User: A helix bearing a tryptophan runs through a site on my target, a histidine phosphatase family protein from Hyphomicrobiales. I have an 81-residue minibinder for it.

Target: MAHGPDRILFIRHAEHHSQLGITEDGMPDDQSLNARGWQRAGALIARLAQPANGDAPPDAIYASAITEDGQSRRPQQTVAPLLAFLRARGHVTYCDAYAKTAVDELAEDLMTRKGVVLVAWEHSMIPKIARRLGAKSVPSDWPTDRYDMIWRLDRSDDGWSFEEIDQGLLVGDR

Starting binder: GEEEKKQRAKAKFYIFVAKYITKAYGNLNSGEFEKILKEFKSKLRDFLTENPDLADEFLAFLRNIAGDDLKEIGVDLDDFS

Computed backbone of the complex, before any changes:
Amino acid sequence: MAHGPDRILFIRHAEHHSQLGITEDGMPDDQSLNARGWQRAGALIARLAQPANGDAPPDAIYASAITEDGQSRRPQQTVAPLLAFLRARGHVTYCDAYAKTAVDELAEDLMTRKGVVLVAWEHSMIPKIARRLGAKSVPSDWPTDRYDMIWRLDRSDDGWSFEEIDQGLLVGDR
Amino acid sequence: GEEEKKQRAKAKFYIFVAKYITKAYGNLNSGEFEKILKEFKSKLRDFLTENPDLADEFLAFLRNIAGDDLKEIGVDLDDFS
Repeated sequence: MAHGPDRILFIRHAEHHSQLGITEDGMPDDQSLNARGWQRAGALIARLAQPANGDAPPDAIYASAITEDGQSRRPQQTVAPLLAFLRARGHVTYCDAYAKTAVDELAEDLMTRKGVVLVAWEHSMIPKIARRLGAKSVPSDWPTDRYDMIWRLDRSDDGWSFEEIDQGLLVGDR
Repeated sequence: GEEEKKQRAKAKFYIFVAKYITKAYGNLNSGEFEKILKEFKSKLRDFLTENPDLADEFLAFLRNIAGDDLKEIGVDLDDFS
């Protein structure tokens, strides 16, 4: 009997292209978000912690692990401001234990959660994770030029319903 | 170049905001709160002074993500504009 979350929100890690990546300590790093990416990471607080439409904030946040085979810091950086904000105001569970490619293990752990779960991951893996969860109506690909989307899965009688949502946070978002 | 310097200043600002707002909220009822708030205001003013061409953008960002929450804890962003 699956109890799983009521809602899973997928986001791609924020921007990293064409400009200098910068660590949390302000040092140059090509595995880190660029300035626009950090702006997006901060702006996610407004979208996900205090949404205007009254949606509940995440109860759990997942970001892919930093490993020898996947050294990107960007998924963890993308959620770091939101995570810190939520922890200051209440309880939120955070997990960065699963490698980028650990689709089965991640999906199984996600199904142990309740409420609302946020998942920040590499764009090519998000469709695989969603399909492993049994979401049949998700697109086959996350567009390679989109950093400003949310894929929302809501628990339904038949599994998961799917909605594609624009974040609408930064100048130039669609 | 000049654009790279501007983007680095923006990144440092956004990281600063995330860390300090969280720190202030984590200490609302502690003896450290006024010190943390004073440090935040001081560093915010430093960022705005050091980056005058970005100041309006920085303040607009703060108002968008946390303006009401900041005012609740004693940071009125109108004092910095």

How do they meet?

Model: The binder's first helix lies across the target's Ile22, Trp38 and Phe85, while its third reaches the target's Gln39, Ala43 and Gln50. All structures and binding outcomes here come from computation, not measurement. Each round changes the best binder so far, called the reference.

User: The first round pairs Arg8Trp with Tyr14Leu. Arg8 touches the target's Ile22 and Pro28, while Tyr14 rests against its Trp38 and hydrogen-bonds to its Gln39. What happens?

Model: Predicted binding is weaker, so the start remains the reference. The variant cannot be placed reliably, and either the bulky tryptophan or the loss of tyrosine could be responsible.

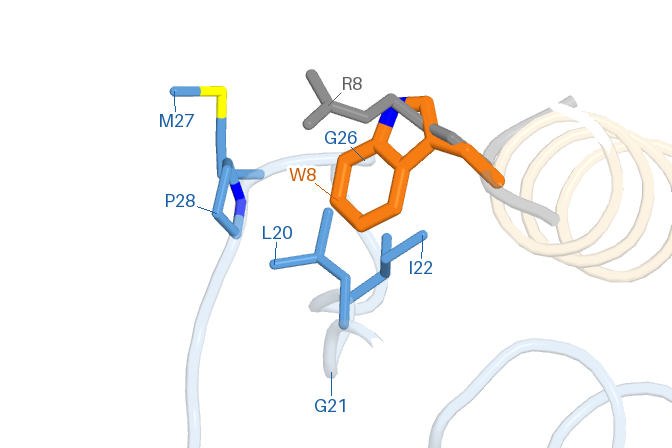
Arg8Trp is overlaid on the earlier pose near target Ile22 and Pro28, with the old side chain gray, the new one orange and target residues blue. Here and below, any dashes link polar atoms that lie close in one sampled model; the text goes by what most predictions agree on, which may be fewer bonds.

User: What about Tyr14Ser alone, beside target Trp38 and Gln39?

Model: It is expected to reduce affinity and is dropped. The pose is again uncertain, but serine is probably too short to reach both partners. Like leucine, it lacks tyrosine's broad aromatic face.

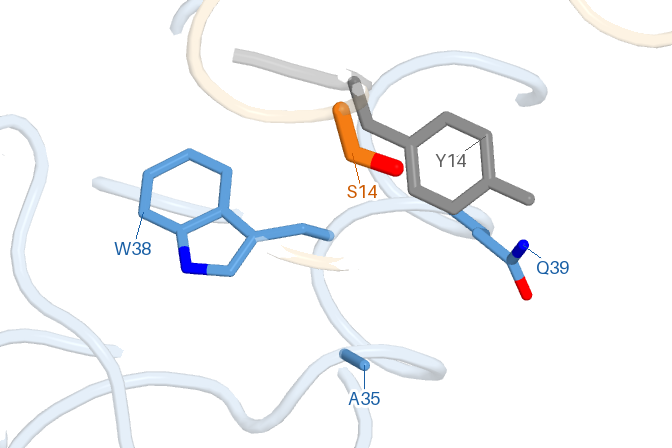
Tyr14Ser appears beside target Ala35, Trp38 and Gln39.

User: Next come Arg8Ile, by target Ile22 and Pro28, and Asp69Phe. Asp69 hydrogen-bonds to target Gln50 and forms a salt bridge with target Arg89.

Model: Predicted binding is much stronger, and both changes enter the reference. Ile8 nestles against target Leu20 and Ile22, while Phe69 has no consistent partner. Binder Ala11 also gains contact with target Trp38. Isoleucine plausibly suits that nonpolar loop patch better than charged arginine, though neither change can take sole credit.

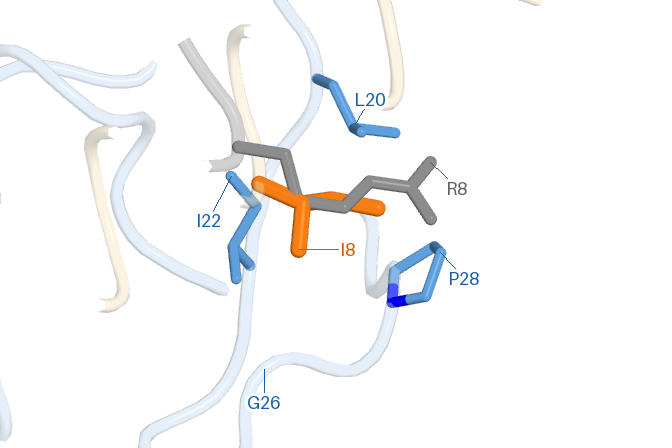
Arg8Ile is shown with target Leu20, Ile22 and Pro28.

User: Phe61, in the binder's third helix, leans on target Gln39. What does Phe61Tyr do?

Model: It is expected to enhance affinity and is kept. The ring still meets Gln39, and the added hydroxyl hydrogen-bonds to the target backbone at Gln39 and Ala43, probably anchoring the helix.

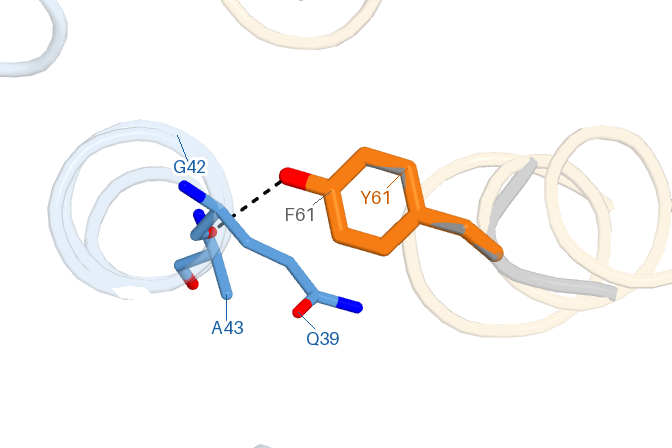
Phe61Tyr is shown with target Gln39, Gly42 and Ala43.

User: And Tyr61Arg, replacing that ring and its bonds to the backbone?

Model: Predicted binding is far weaker, so Tyr61 stays. No dependable pose emerges. Arginine can donate hydrogen bonds, but its flexible, charged chain likely cannot reproduce the packing that phenylalanine and tyrosine share.

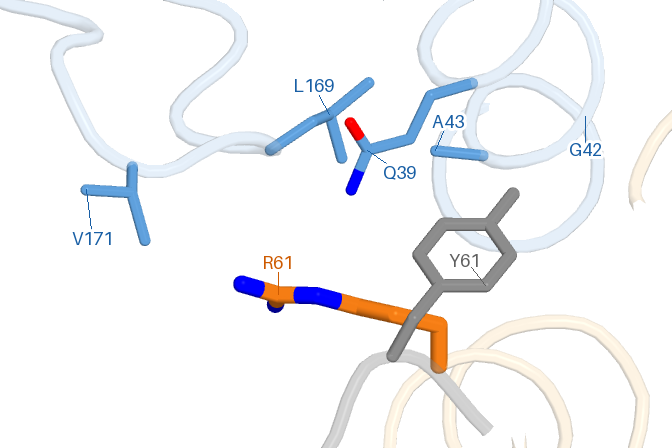
Tyr61Arg appears near target Gln39, Ala43 and Leu169.

User: How about Thr22Ala with Lys35Pro? The binder's Thr22 touches target Ala84 and Phe85, while its Lys35, in the second helix, has no regular target contact.

Model: The pair is expected to reduce affinity sharply and is discarded. Ala22 keeps only Ala84, and other first-helix contacts with target Leu20, Ala35 and Trp38 disappear. Proline may disrupt the second helix, but its effect cannot be separated from that of shrinking threonine.

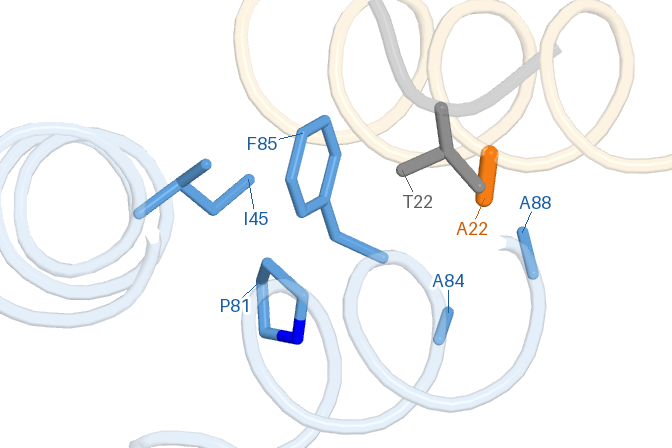
Thr22Ala is shown with target Pro81, Ala84 and Phe85.

User: Ala66, in the binder's third helix, makes no lasting contact with the target. What follows from Ala66Phe?

Model: Stronger predicted binding makes this the new reference. Phe66 reaches target Gly42 and Ile45, probably filling space left open by glycine's lack of a side chain. Nearby, binder Ile65 gains target Leu169, and binder Phe69 gains target Ile45 and Ala46, although binder Tyr25 loses a hydrogen bond to target Gln50.

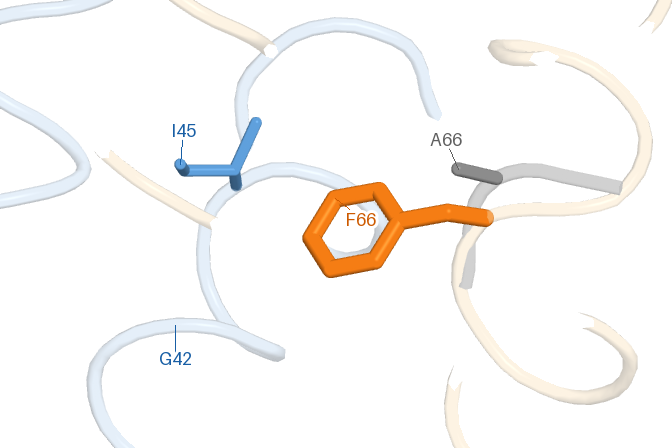
Ala66Phe appears beside target Gly42 and Ile45.

User: Tyr25 lies against target Phe85 and Arg89. How does Tyr25Trp fare?

Model: Predicted binding is about the same, and the reference stands. Tryptophan keeps both partners, while binder Phe69 loses target Ile45, Ala46 and Gln50. The larger ring seems to offer no net benefit.

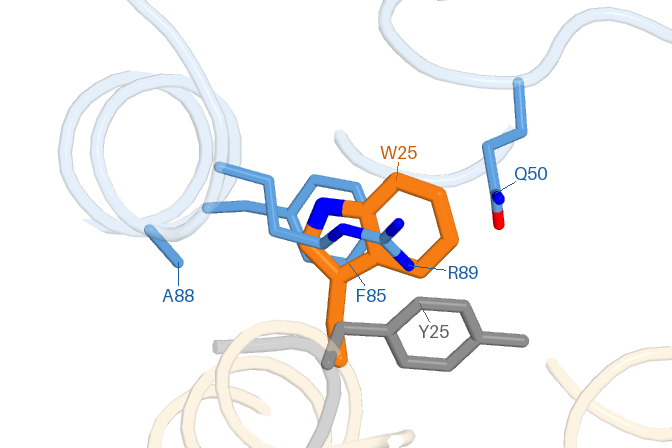
Tyr25Trp is shown with target Phe85 and Arg89.

User: In the reference, Phe69 touches target Ile45, Ala46, Gln50 and Phe85. What about Phe69Glu?

Model: Expected affinity hardly moves, and Phe69 is retained. Glutamate only grazes Gln50, so the ring's contacts appear dispensable. That hints that Ile8 mattered more in their shared round, though the binder has changed since.

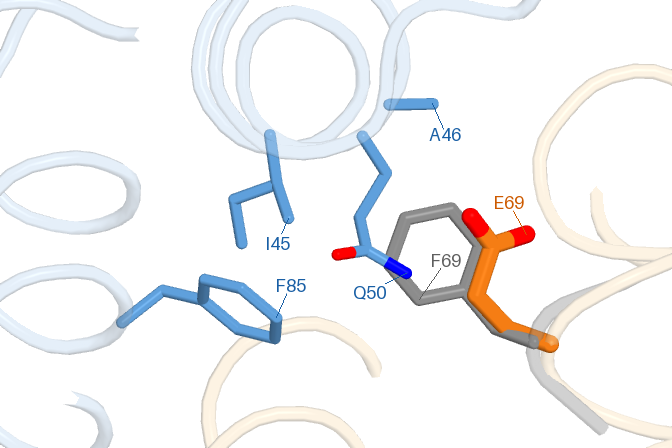
Phe69Glu appears among target Ile45, Ala46, Gln50 and Phe85.

User: Now Tyr25Phe, by target Phe85 and Arg89, comes with Gly26Ala, where the binder's glycine brushes target Ala88.

Model: Together they leave predicted binding level, and neither is kept. Phe25 holds the same partners, and Ala26 only skims Ala88 and Arg89. The hydroxyl seems unnecessary here.

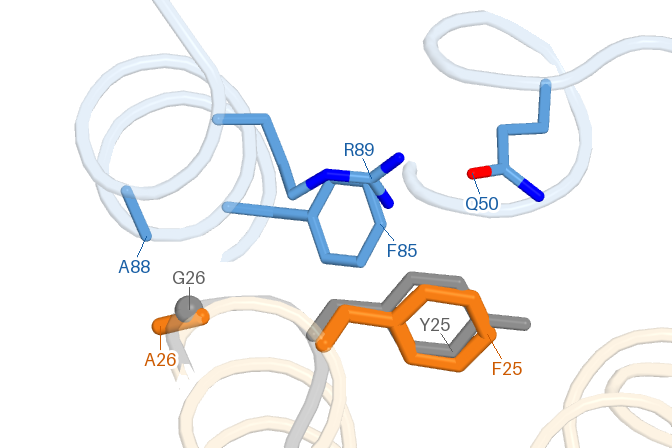
Tyr25Phe and Gly26Ala are shown with target Phe85, Ala88 and Arg89.

User: Ile15 sits against target Glu24 and Trp38. What does Ile15Leu do?

Model: No real shift in affinity is expected, so Ile15 stays. Leucine meets both residues, presumably supplying similar nonpolar bulk despite its different branching.

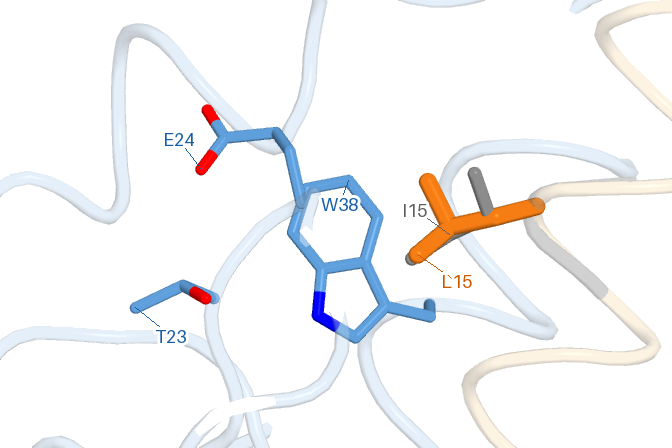
Ile15Leu appears beside target Glu24 and Trp38.

User: And Tyr25Asn, replacing the ring beside target Phe85 and Arg89?

Model: Predicted binding is similar, leaving the reference in place. Asparagine touches both and hydrogen-bonds to Phe85's backbone, while binder Phe69 loses target Ile45, Ala46 and Phe85. Position 25 apparently does not need a ring.

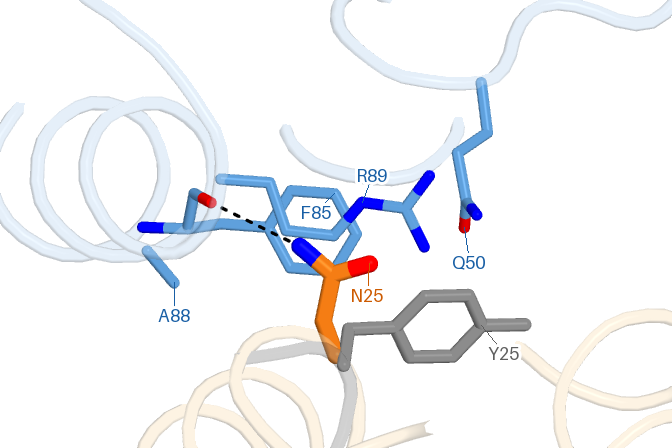
Tyr25Asn is shown with target Phe85 and Arg89.

User: Lys12 contacts Gly26 in the target's loop. How does Lys12Asn compare?

Model: It roughly matches the reference in predicted affinity and is not adopted. The shorter asparagine scarcely reaches Gly26, suggesting that this contact contributes little.

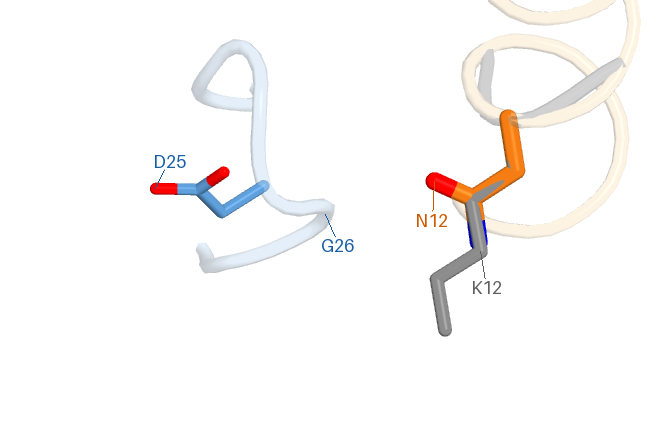
Lys12Asn appears near target Asp25 and Gly26.

User: What if Tyr25Phe, at target Phe85 and Arg89, accompanies Glu50Lys? That second-helix glutamate has no consistent target partner.

Model: Modelled binding is essentially unchanged, and so the reference holds. Phe25 preserves the packing and Lys50 finds no partner either, so the charge reversal probably goes unfelt at the interface.

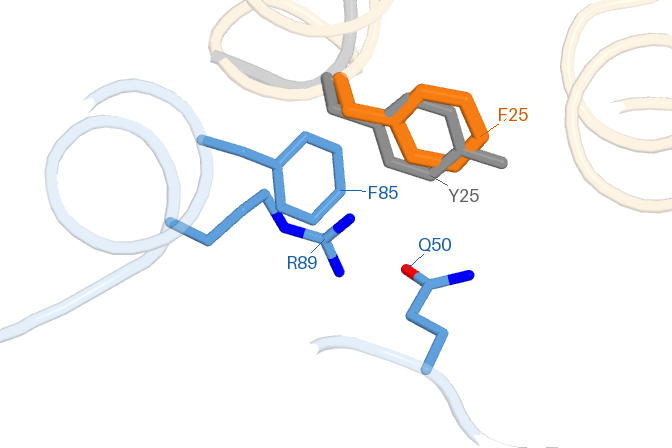
Tyr25Phe is shown with target Gln50, Phe85 and Arg89.

User: Ala11 sits among target Ile22, Ala35 and Trp38. What happens with Ala11Thr?

Model: Expected affinity stays about level, and Ala11 remains. Threonine keeps Ile22 and Trp38 but loses Ala35. Binder Tyr14 gains a hydrogen bond to target Gln39, while binder Ile8 loses target Leu20, so gains and losses may cancel.

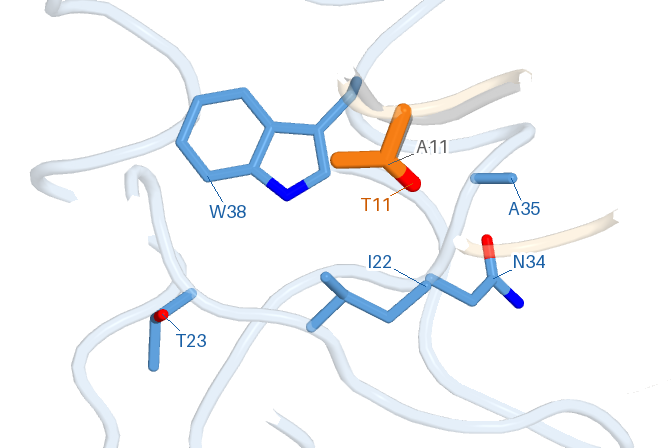
Ala11Thr appears among target Ile22, Ala35 and Trp38.

User: And Ala11Phe, among those same neighbours?

Model: Little difference in binding is predicted, so it is not carried forward. The ring touches target Trp38 and extends along the target loop at Ile22, Thr23, Glu24 and Gly26. Binder Tyr14 loses Trp38, which may offset the added surface.

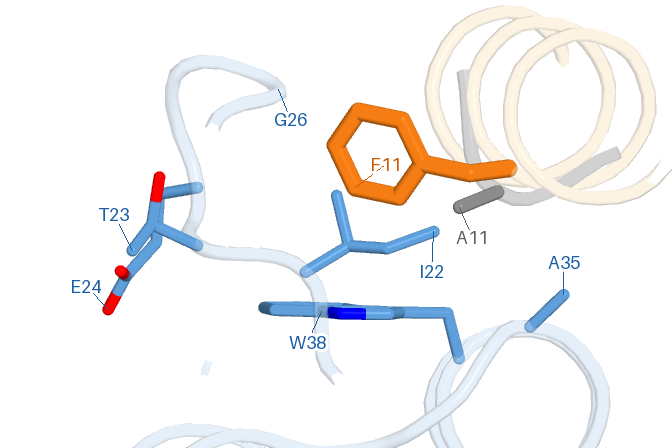
Ala11Phe is shown with target Ile22, Thr23, Glu24 and Trp38.

User: How about Ile21Val with Tyr25Gln? Both old residues touch target Phe85, and Tyr25 also meets target Arg89.

Model: Predicted binding is comparable, and neither is adopted. Both replacements keep those partners, though binder Phe69 loses target Ile45 and Ala46. This end of the helix seems to tolerate smaller side chains.

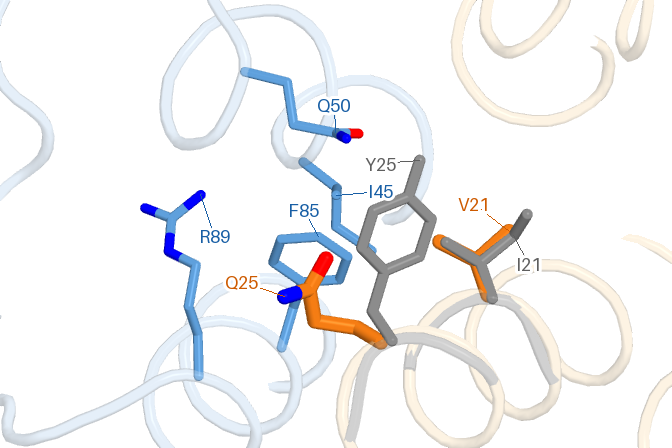
Ile21Val and Tyr25Gln appear near target Phe85 and Arg89.

User: Which design is best overall?

Model: The one carrying Arg8Ile, Phe61Tyr, Ala66Phe and Asp69Phe, whose predicted binding is far stronger than the start's and whose interface is modelled with confidence.

Final binder: GEEEKKQIAKAKFYIFVAKYITKAYGNLNSGEFEKILKEFKSKLRDFLTENPDLADEFLAYLRNIFGDFLKEIGVDLDDFS

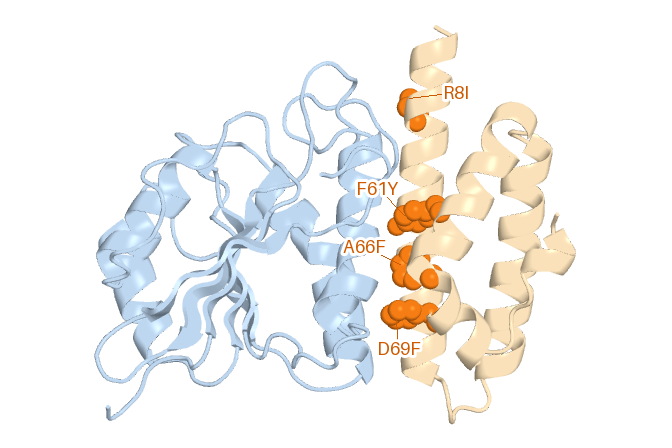
The final complex shows the target in pale blue and the binder in pale orange, with side chains that differ from the start as orange spheres.

User: What does this target want from a binder?

Model: The predictions most clearly favor two aromatic residues on the binder's third helix: Tyr61, bonding to the target backbone at Gln39 and Ala43, and Phe66, covering target Gly42 and Ile45. On the first helix, they favor Tyr14 against target Trp38 and Gln39, and probably a branched nonpolar residue at position 8 against target Leu20 and Ile22.

Binder positions 11, 12, 15, 21, 25 and 69 tolerate alternatives, and extra contacts there need not strengthen predicted binding. The predictions argue against arginine at 61, serine at 14, and the pairings of Trp8 with Leu14 and of Ala22 with a helical proline at 35.